Choosing side chains for a nanobody on a nematode LIM domain

The target is a LIM zinc-binding domain-containing protein from Tylenchina, a group of nematodes, and the sequence shown may be one domain of a longer protein. LIM domains are small folds held together by zinc ions, which are bound largely by cysteine and histidine side chains.

Target sequence: MHIPGNNPPLCDICSEPVDFTEPKVKIQKQIIHKECFKCIICDEQLEIGCCAMDHGLCRYFGPMWFCQVHMGLGSGEKYALMKQRMQEMRQK

The binder is a nanobody, and residues in both chains are numbered sequentially from the first one shown, not by an antibody scheme.

Starting binder: QVQLQESGGGLVQAGGSLRLSCAASGYTLSRAATGWYRQAPGKEREFVAAIYRGGGTEYADSVKGRFTISRDNAKNTVYLQMNSLKPEDTAVYYCAAGSWRGFLPDYWGQGTQVTVSS

Predicted complex (target, then binder):
Amino acid sequence: MHIPGNNPPLCDICSEPVDFTEPKVKIQKQIIHKECFKCIICDEQLEIGCCAMDHGLCRYFGPMWFCQVHMGLGSGEKYALMKQRMQEMRQK
Amino acid sequence: QVQLQESGGGLVQAGGSLRLSCAASGYTLSRAATGWYRQAPGKEREFVAAIYRGGGTEYADSVKGRFTISRDNAKNTVYLQMNSLKPEDTAVYYCAAGSWRGFLPDYWGQGTQVTVSS
């Protein structure tokens, strides 16, 4: 197989290249930097099998992942906590 | 070498409309959150509107019902349709894009002036 000029895939969370030497996660047809594979609400590092997306929120916002604590919340509660986190980050 | 280029600003009478455009090169807007911020003289830059990767939108309370954000993925361009403009909408409008998480801008445009006169 010949791969000159092969471009690295883009991270499905941050949309930046995932260099072939970087730690990455491949899950549900997504490729994600290990560093980006964190709960959208609390920033906890995620592991395959201990996390989930929310179908309704992902349809609206795009791919996002929740840790084992937060994945069990209702979609409205997840959204409220996510929005609080986003507002805090915007104020930095 | 990511570039965001705003256009469509100008002078308009109160009650009028403008459509701002933000064209990107070196960055795929359909894979990111994109938004508009504005800064009036002597004020802090404030959030106006965002469109998320999945197509969801968010608006500041001051512009809800008057402004509409949209995205044309084929043109790699995001728009802000501004209707029922008021003098208090006068500002430099900036396009911003980046990680959807928290909508933290990694990239900013140079800004386009919008001036609304009575």

The site on the target combines a loop running from L10 to E16, a second stretch around K38, I40 and D43, the segment from C58 to M64, and a C-terminal helix presenting M82, K83, R85, M86, M89 and R90. It is therefore a mixed surface: greasy methionines and isoleucines, exposed backbone, and charges of both signs. In the starting design, R31 in CDR1 and R53 in CDR2 both form salt bridges with target D12. The CDR2 backbone runs along target Y60 and F61, E58 pairs with K83 and R90, and CDR3 places W100 on I40, F61, M64 and M82. Nobody has measured binding here: the structures and the effects described are all computed by a structure prediction model. Each variant below is compared with the incumbent, the best design up to that point.

1. The first variant makes one CDR2 change, G55→V. Against the starting design, it is predicted to leave the binder a better binder. G55 has only marginal contact with target Y60. V55 packs against R59 and Y60, and its backbone hydrogen-bonds with the backbone of both. The likely reason is that valine supplies a nonpolar side chain where glycine has none. V55 is carried forward in the new incumbent.

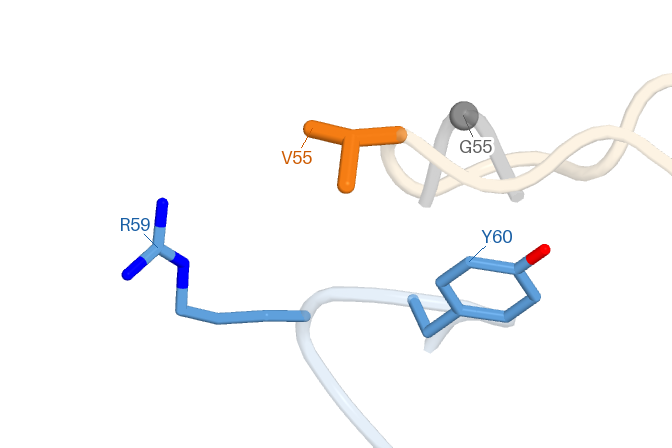
Close-up of G55→V with the old side chain in gray, the new one in orange and target residues R59 and Y60 in blue. These views use one predicted model apiece and draw its polar contacts as dashes; only those that persist from model to model count as bonds in the text.

2. The next variant changes CDR3, R101→Q. As a result, predicted affinity toward the target is neither gained nor lost to any clear degree. R101 packs on I13 and I40 and forms a salt bridge with D43. Q101 keeps both packing contacts and gives up the salt bridge, while its side chain hydrogen-bonds to the backbone of P63. The new polar contact may roughly offset the lost charge pair. The incumbent stays, with R101.

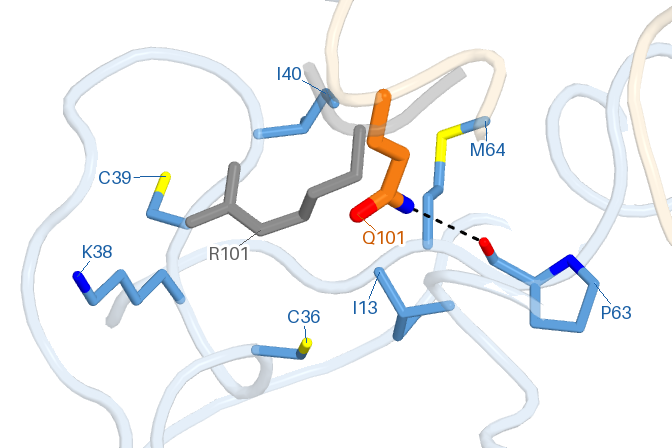
Close-up of R101→Q, with target residues including I13, I40 and P63.

3. This variant replaces a charged CDR2 residue with an aromatic one, R53→F. If the binder takes on this change, its engagement with the target will likely be impaired. R53 reaches D12 through a salt bridge and a side-chain hydrogen bond to the D12 backbone, and it also packs on G62 and P63. F53 keeps the packing and the backbone pairing with F61 but loses D12 entirely. Phenylalanine has no charge or polar group to replace that link, which probably explains the loss. R53 remains.

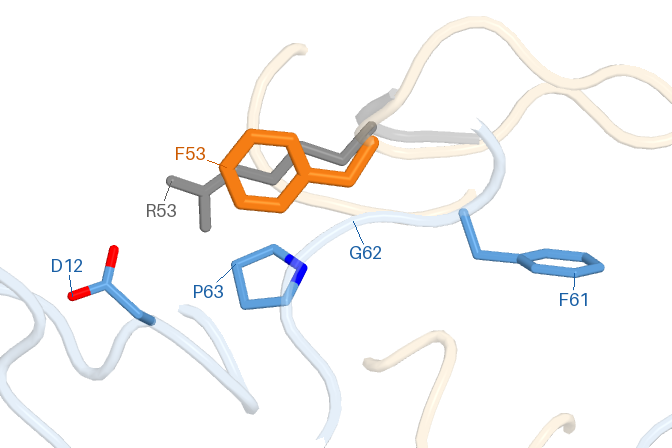
Close-up of R53→F, with target residues D12, F61, G62 and P63.

4. Here the change is G56→N, also in CDR2. The variant is expected to fall far short of the incumbent in binding the target. G56 pairs backbone to backbone with Y60. With N56, the model settles on no dependable placement, so there are no new contacts to interpret. One inference is that a side chain is hard to accommodate here, though the contacts cannot show it. G56 remains.

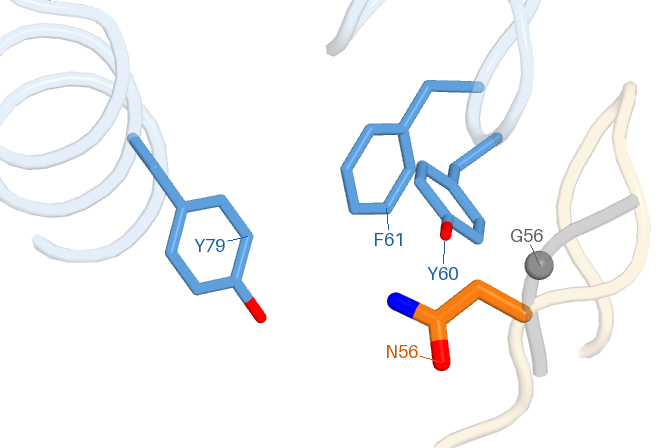
Close-up of G56→N, with target residues Y60, F61 and Y79.

5. Two changes arrive together, G54→S in CDR2 + F103→W in CDR3. Their combined effect on binding is predicted to be unfavorable. G54 pairs with the F61 backbone; S54 instead packs on Y60 and F61, and its side chain hydrogen-bonds to the R59 backbone. F103 packs on I40, R85, M86 and M89, whereas W103 touches only M86 and R90. Y27 gains a hydrogen bond to the C14 backbone, but V55 loses its pairing with R59, T57 its backbone hydrogen bond to Y60, and E58 its salt bridge with K83. The variant does not show which change does the harm, and neither is kept.

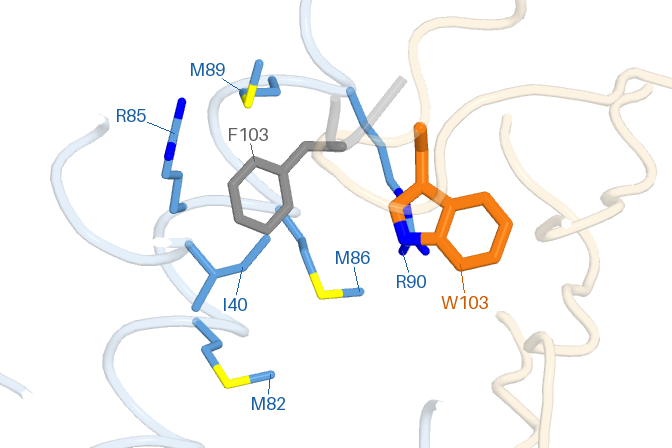
Close-up of F103→W, with target residues I40, M82, R85, M86, M89 and R90.

6. This variant pairs G56→D with R101→I. Against the incumbent, it is predicted to leave the binder a far poorer binder. The changes would remove the glycine that pairs with Y60 and the arginine that bridges to D43, but the model gives no trustworthy position for either new residue. The contacts therefore explain nothing directly. Since G56→N alone also fails badly, G56→D may be a large part of the problem, while the effect of I101 stays unknown. The incumbent is unchanged.

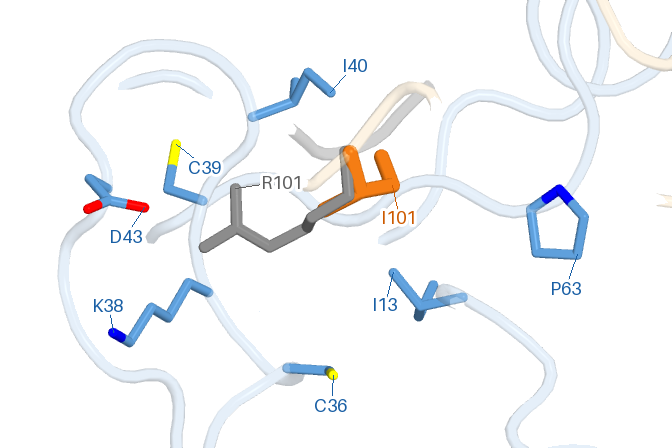
Close-up of R101→I, with target residues including I13, I40 and D43.

7. G54→S now appears by itself. As a result of this change, affinity toward the target is predicted to be lost. S54 keeps the backbone pairing with F61, packs on Y60 and F61, and adds a side-chain hydrogen bond to the R59 backbone. Elsewhere, V55 loses its backbone pairing with R59, E58 its salt bridge with K83, and F103 its packing on R85. The added serine contacts probably do not repay those losses. Serine is thus unfavorable here even without F103→W, whose own effect remains open. G54 stays.

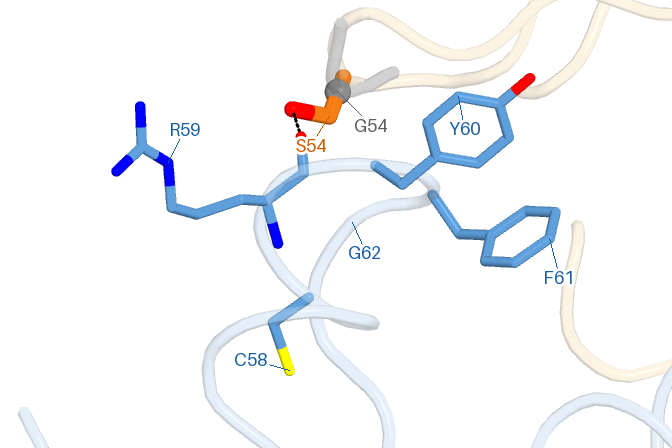
Close-up of G54→S, with target residues C58, R59, Y60, F61 and G62.

8. The same serine returns with a neighboring change, Y52→F + G54→S. If the binder takes on both, its engagement with the target will likely be impaired. Y52 packs on Y60 and F61; F52, which lacks the hydroxyl group, keeps only F61. S54 packs on Y60 and F61 and hydrogen-bonds to the R59 backbone, while V55 loses its pairing with R59 and F103 loses R85 and M89. Because G54→S is unfavorable alone, the contribution of F52 cannot be read from this result. Both original residues stay.

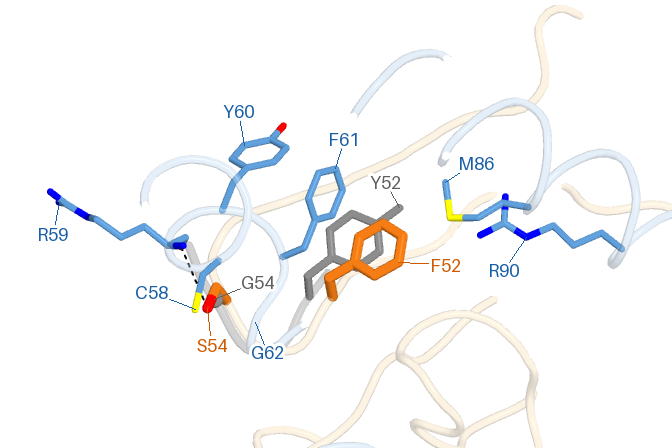
Close-up of G54→S + Y52→F, with target residues including R59, Y60, F61 and R90.

9. This variant joins Y27→I in CDR1 to L104→R in CDR3. It is expected to fall short of the incumbent in binding the target. Y27 packs on S15, and I27 finds no steady partner. L104 packs on M89, and R104 still does. One possible cost is the added positive charge on a helix that already carries R90 and K92, but the two changes are not separated. Y27 and L104 are retained.

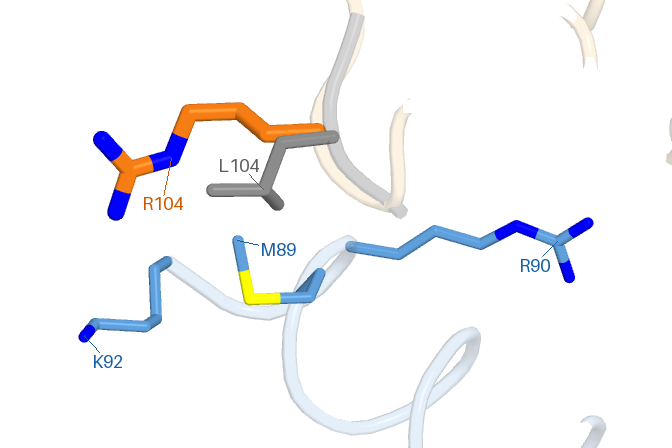
Close-up of L104→R, with target residues M89, R90 and K92.

10. The change here is G102→S, in CDR3. Its predicted effect on binding is null, or close to it. Both glycine and serine sit at the edge of the interface, with only slight contact to M89. The salt bridge from E58 to K83 disappears, yet the overall prediction hardly moves. A small residue at the margin probably has little to gain or lose. The incumbent keeps G102.

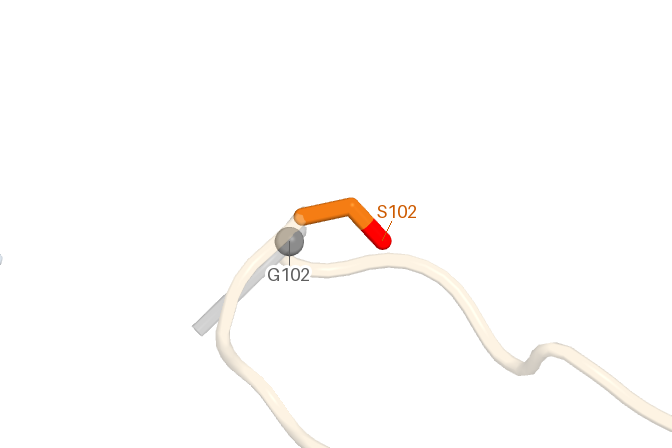
Close-up of G102→S, where no target residue is close enough to be drawn.

11. Position 56 changes again, this time G56→I. Against the incumbent, the variant is predicted to be a far poorer binder. I56 does pack on Y60 and F61, but the backbone pairing of G56 with Y60 is gone. So are the pairings of R53 and G54 with F61 and of V55 with R59. The likely cause is size: a bulky side chain where glycine had none appears to cost more backbone contact than its packing returns. G56 stays.

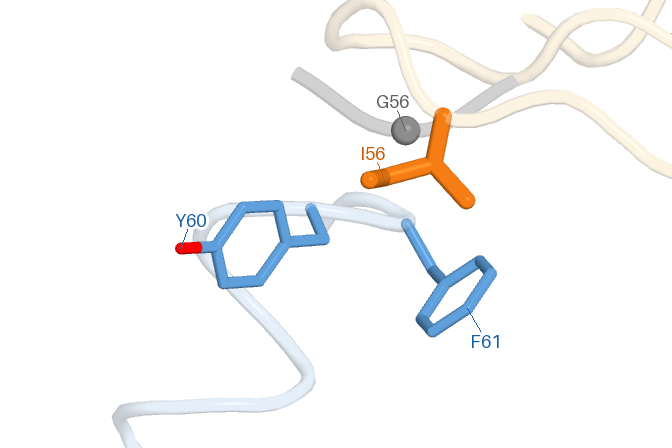
Close-up of G56→I, with target residues Y60 and F61.

12. This variant combines V55→G with F103→P. As a result, much affinity toward the target is predicted to be lost. G55 gives up the packing and backbone pairing that V55 makes with R59 and Y60. P103 has only faint contact with M89 and R90, where F103 covers I40, R85, M86 and M89. R101 gains a side-chain hydrogen bond to the K38 backbone. Losing two nonpolar surfaces at once plausibly explains the fall, though the shares are not separated. V55 and F103 stay.

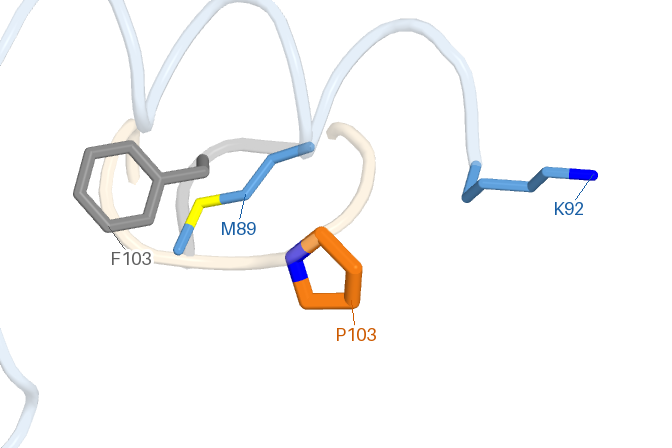
Close-up of F103→P, with the old binder laid onto the new pose and target residues M89 and K92.

13. Two CDR3 changes come together, W100→I + F103→Y. If the binder takes them on, its engagement with the target will likely be enhanced. W100 packs on I40, F61, M64 and M82; the smaller I100 packs on F61, M64 and M86. Y103 keeps all the packing of F103, adds M82, and hydrogen-bonds through its side chain to the I40 backbone. Y27 also gains a hydrogen bond to the C14 backbone, while V55 loses packing on Y60 and R101 comes close to the like charge of K38. The tyrosine's added polar group may help, but the gain belongs to the pair. I100 and Y103 are both carried forward.

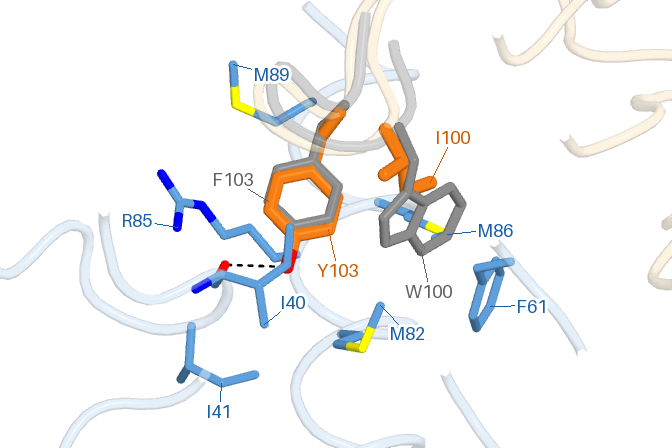
Close-up of F103→Y + W100→I, with target residues including I40, F61, M82, M86 and M89.

14. The next change is Y52→G, in CDR2. The variant is expected to fall far short of the incumbent in binding the target. Y52 packs on Y60 and F61 and hydrogen-bonds to R90. For G52 the model offers no reliable placement, so its contacts cannot be compared. Losing a whole aromatic side chain is a plausible cause. Y52 stays.

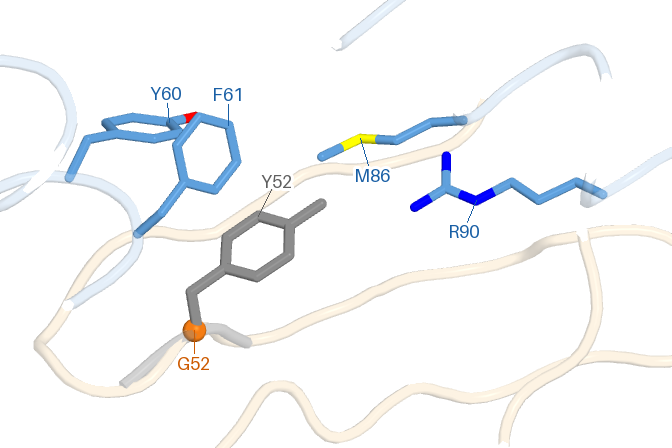
Close-up of Y52→G, with the variant laid onto the earlier design's pose and target residues Y60, F61, M86 and R90.

15. Position 53 is revisited with R53→W. The predicted effect on binding is favorable. W53 gives up the salt bridge and hydrogen bond to D12 but packs on D12, G62 and P63, and it keeps the backbone pairing with F61. R31 also gains a side-chain hydrogen bond to the C11 backbone. Unlike F53, tested in an earlier incumbent, W53 still touches D12, and its larger aromatic surface may be what compensates for the lost charge. W53 joins the incumbent.

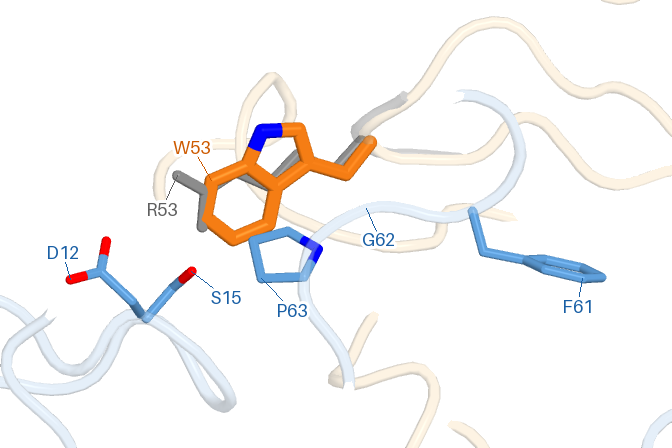
Close-up of R53→W, with target residues D12, S15, F61, G62 and P63.

16. This variant changes CDR1, R31→T. Against the incumbent, it is predicted to leave the binder a far poorer binder. R31 packs on L10, hydrogen-bonds through its side chain to the C11 backbone, forms a salt bridge with D12, and uses its own backbone to bond S15. T31 retains only a hydrogen bond to S15, now from its side chain. V55 regains packing on Y60. Threonine is shorter and uncharged, so it probably cannot replace the pairing with D12. R31 stays.

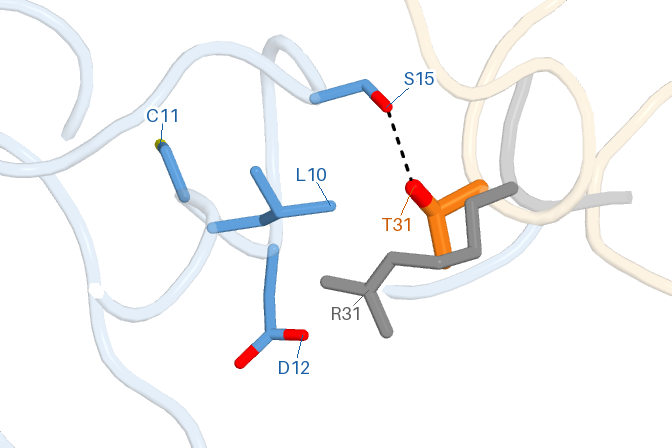
Close-up of R31→T, with target residues L10, C11, D12 and S15.

17. The changes here are G56→A + Y103→S. As a result, affinity toward the target is predicted to be lost. A56 keeps the backbone pairing with Y60 and packs on Y60 and F61. S103 only grazes M89 and K92, abandoning the broad packing of Y103 and its hydrogen bond to the I40 backbone. Some packing appears elsewhere, but R31 loses its bond to C11 and W53 its pairing with F61. The small, polar serine is a likely contributor, though the alanine is not cleared. Neither change is kept.

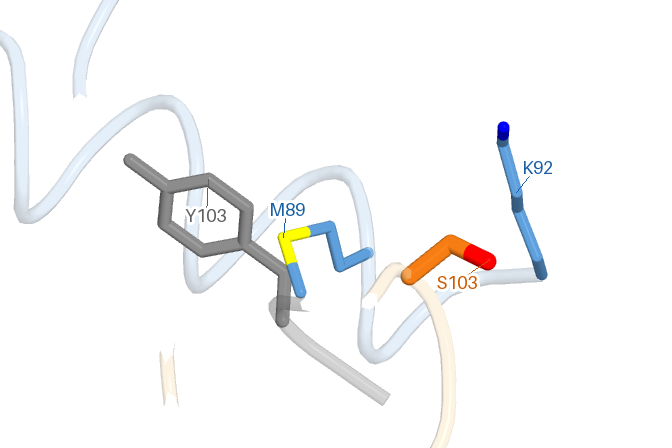
Close-up of Y103→S, with the old binder laid onto the new pose and target residues M89 and K92.

The best design overall is therefore the one that adds R53→W, carrying G55→V, W100→I and F103→Y as well. It is predicted to bind far better than the starting design.

Best binder: QVQLQESGGGLVQAGGSLRLSCAASGYTLSRAATGWYRQAPGKEREFVAAIYWGVGTEYADSVKGRFTISRDNAKNTVYLQMNSLKPEDTAVYYCAAGSIRGYLPDYWGQGTQVTVSS

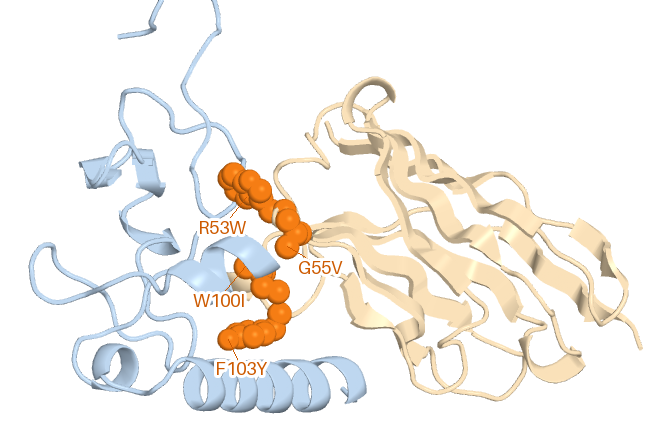
The whole complex, with the target in pale blue, the binder in pale orange and the side chains that differ from the start as orange spheres.

What this target wants, as far as the predictions go, is a binder that respects the CDR2 backbone and covers the greasy helix. They favor glycine at 56 most consistently: asparagine and isoleucine each do great harm alone, and aspartate and alanine appear only in losing pairs. They also favor glycine over serine at 54, but valine over glycine at 55, beside R59 and Y60. Position 52 calls for a side chain, with tyrosine the safe choice and phenylalanine unresolved.

Near D12, the predictions favor a long, positively charged arginine at 31 and a large aromatic tryptophan at 53; phenylalanine at 53 is not an adequate substitute. On the helix side, they favor tyrosine at 103, over I40, M82, R85, M86 and M89, together with isoleucine at 100. Those two were tested only as a pair, so their separate worth is unknown. Tryptophan, proline and serine at 103 all appear in losing combinations, which advises caution without proving each one harmful.

Positions 101 and 102 look more forgiving, since glutamine and serine there change little. Y27 and L104 are best left alone until their changes are tested separately. The main things to avoid are side chains at 56, the loss of R31, and trading broad nonpolar cover at 103 for something small.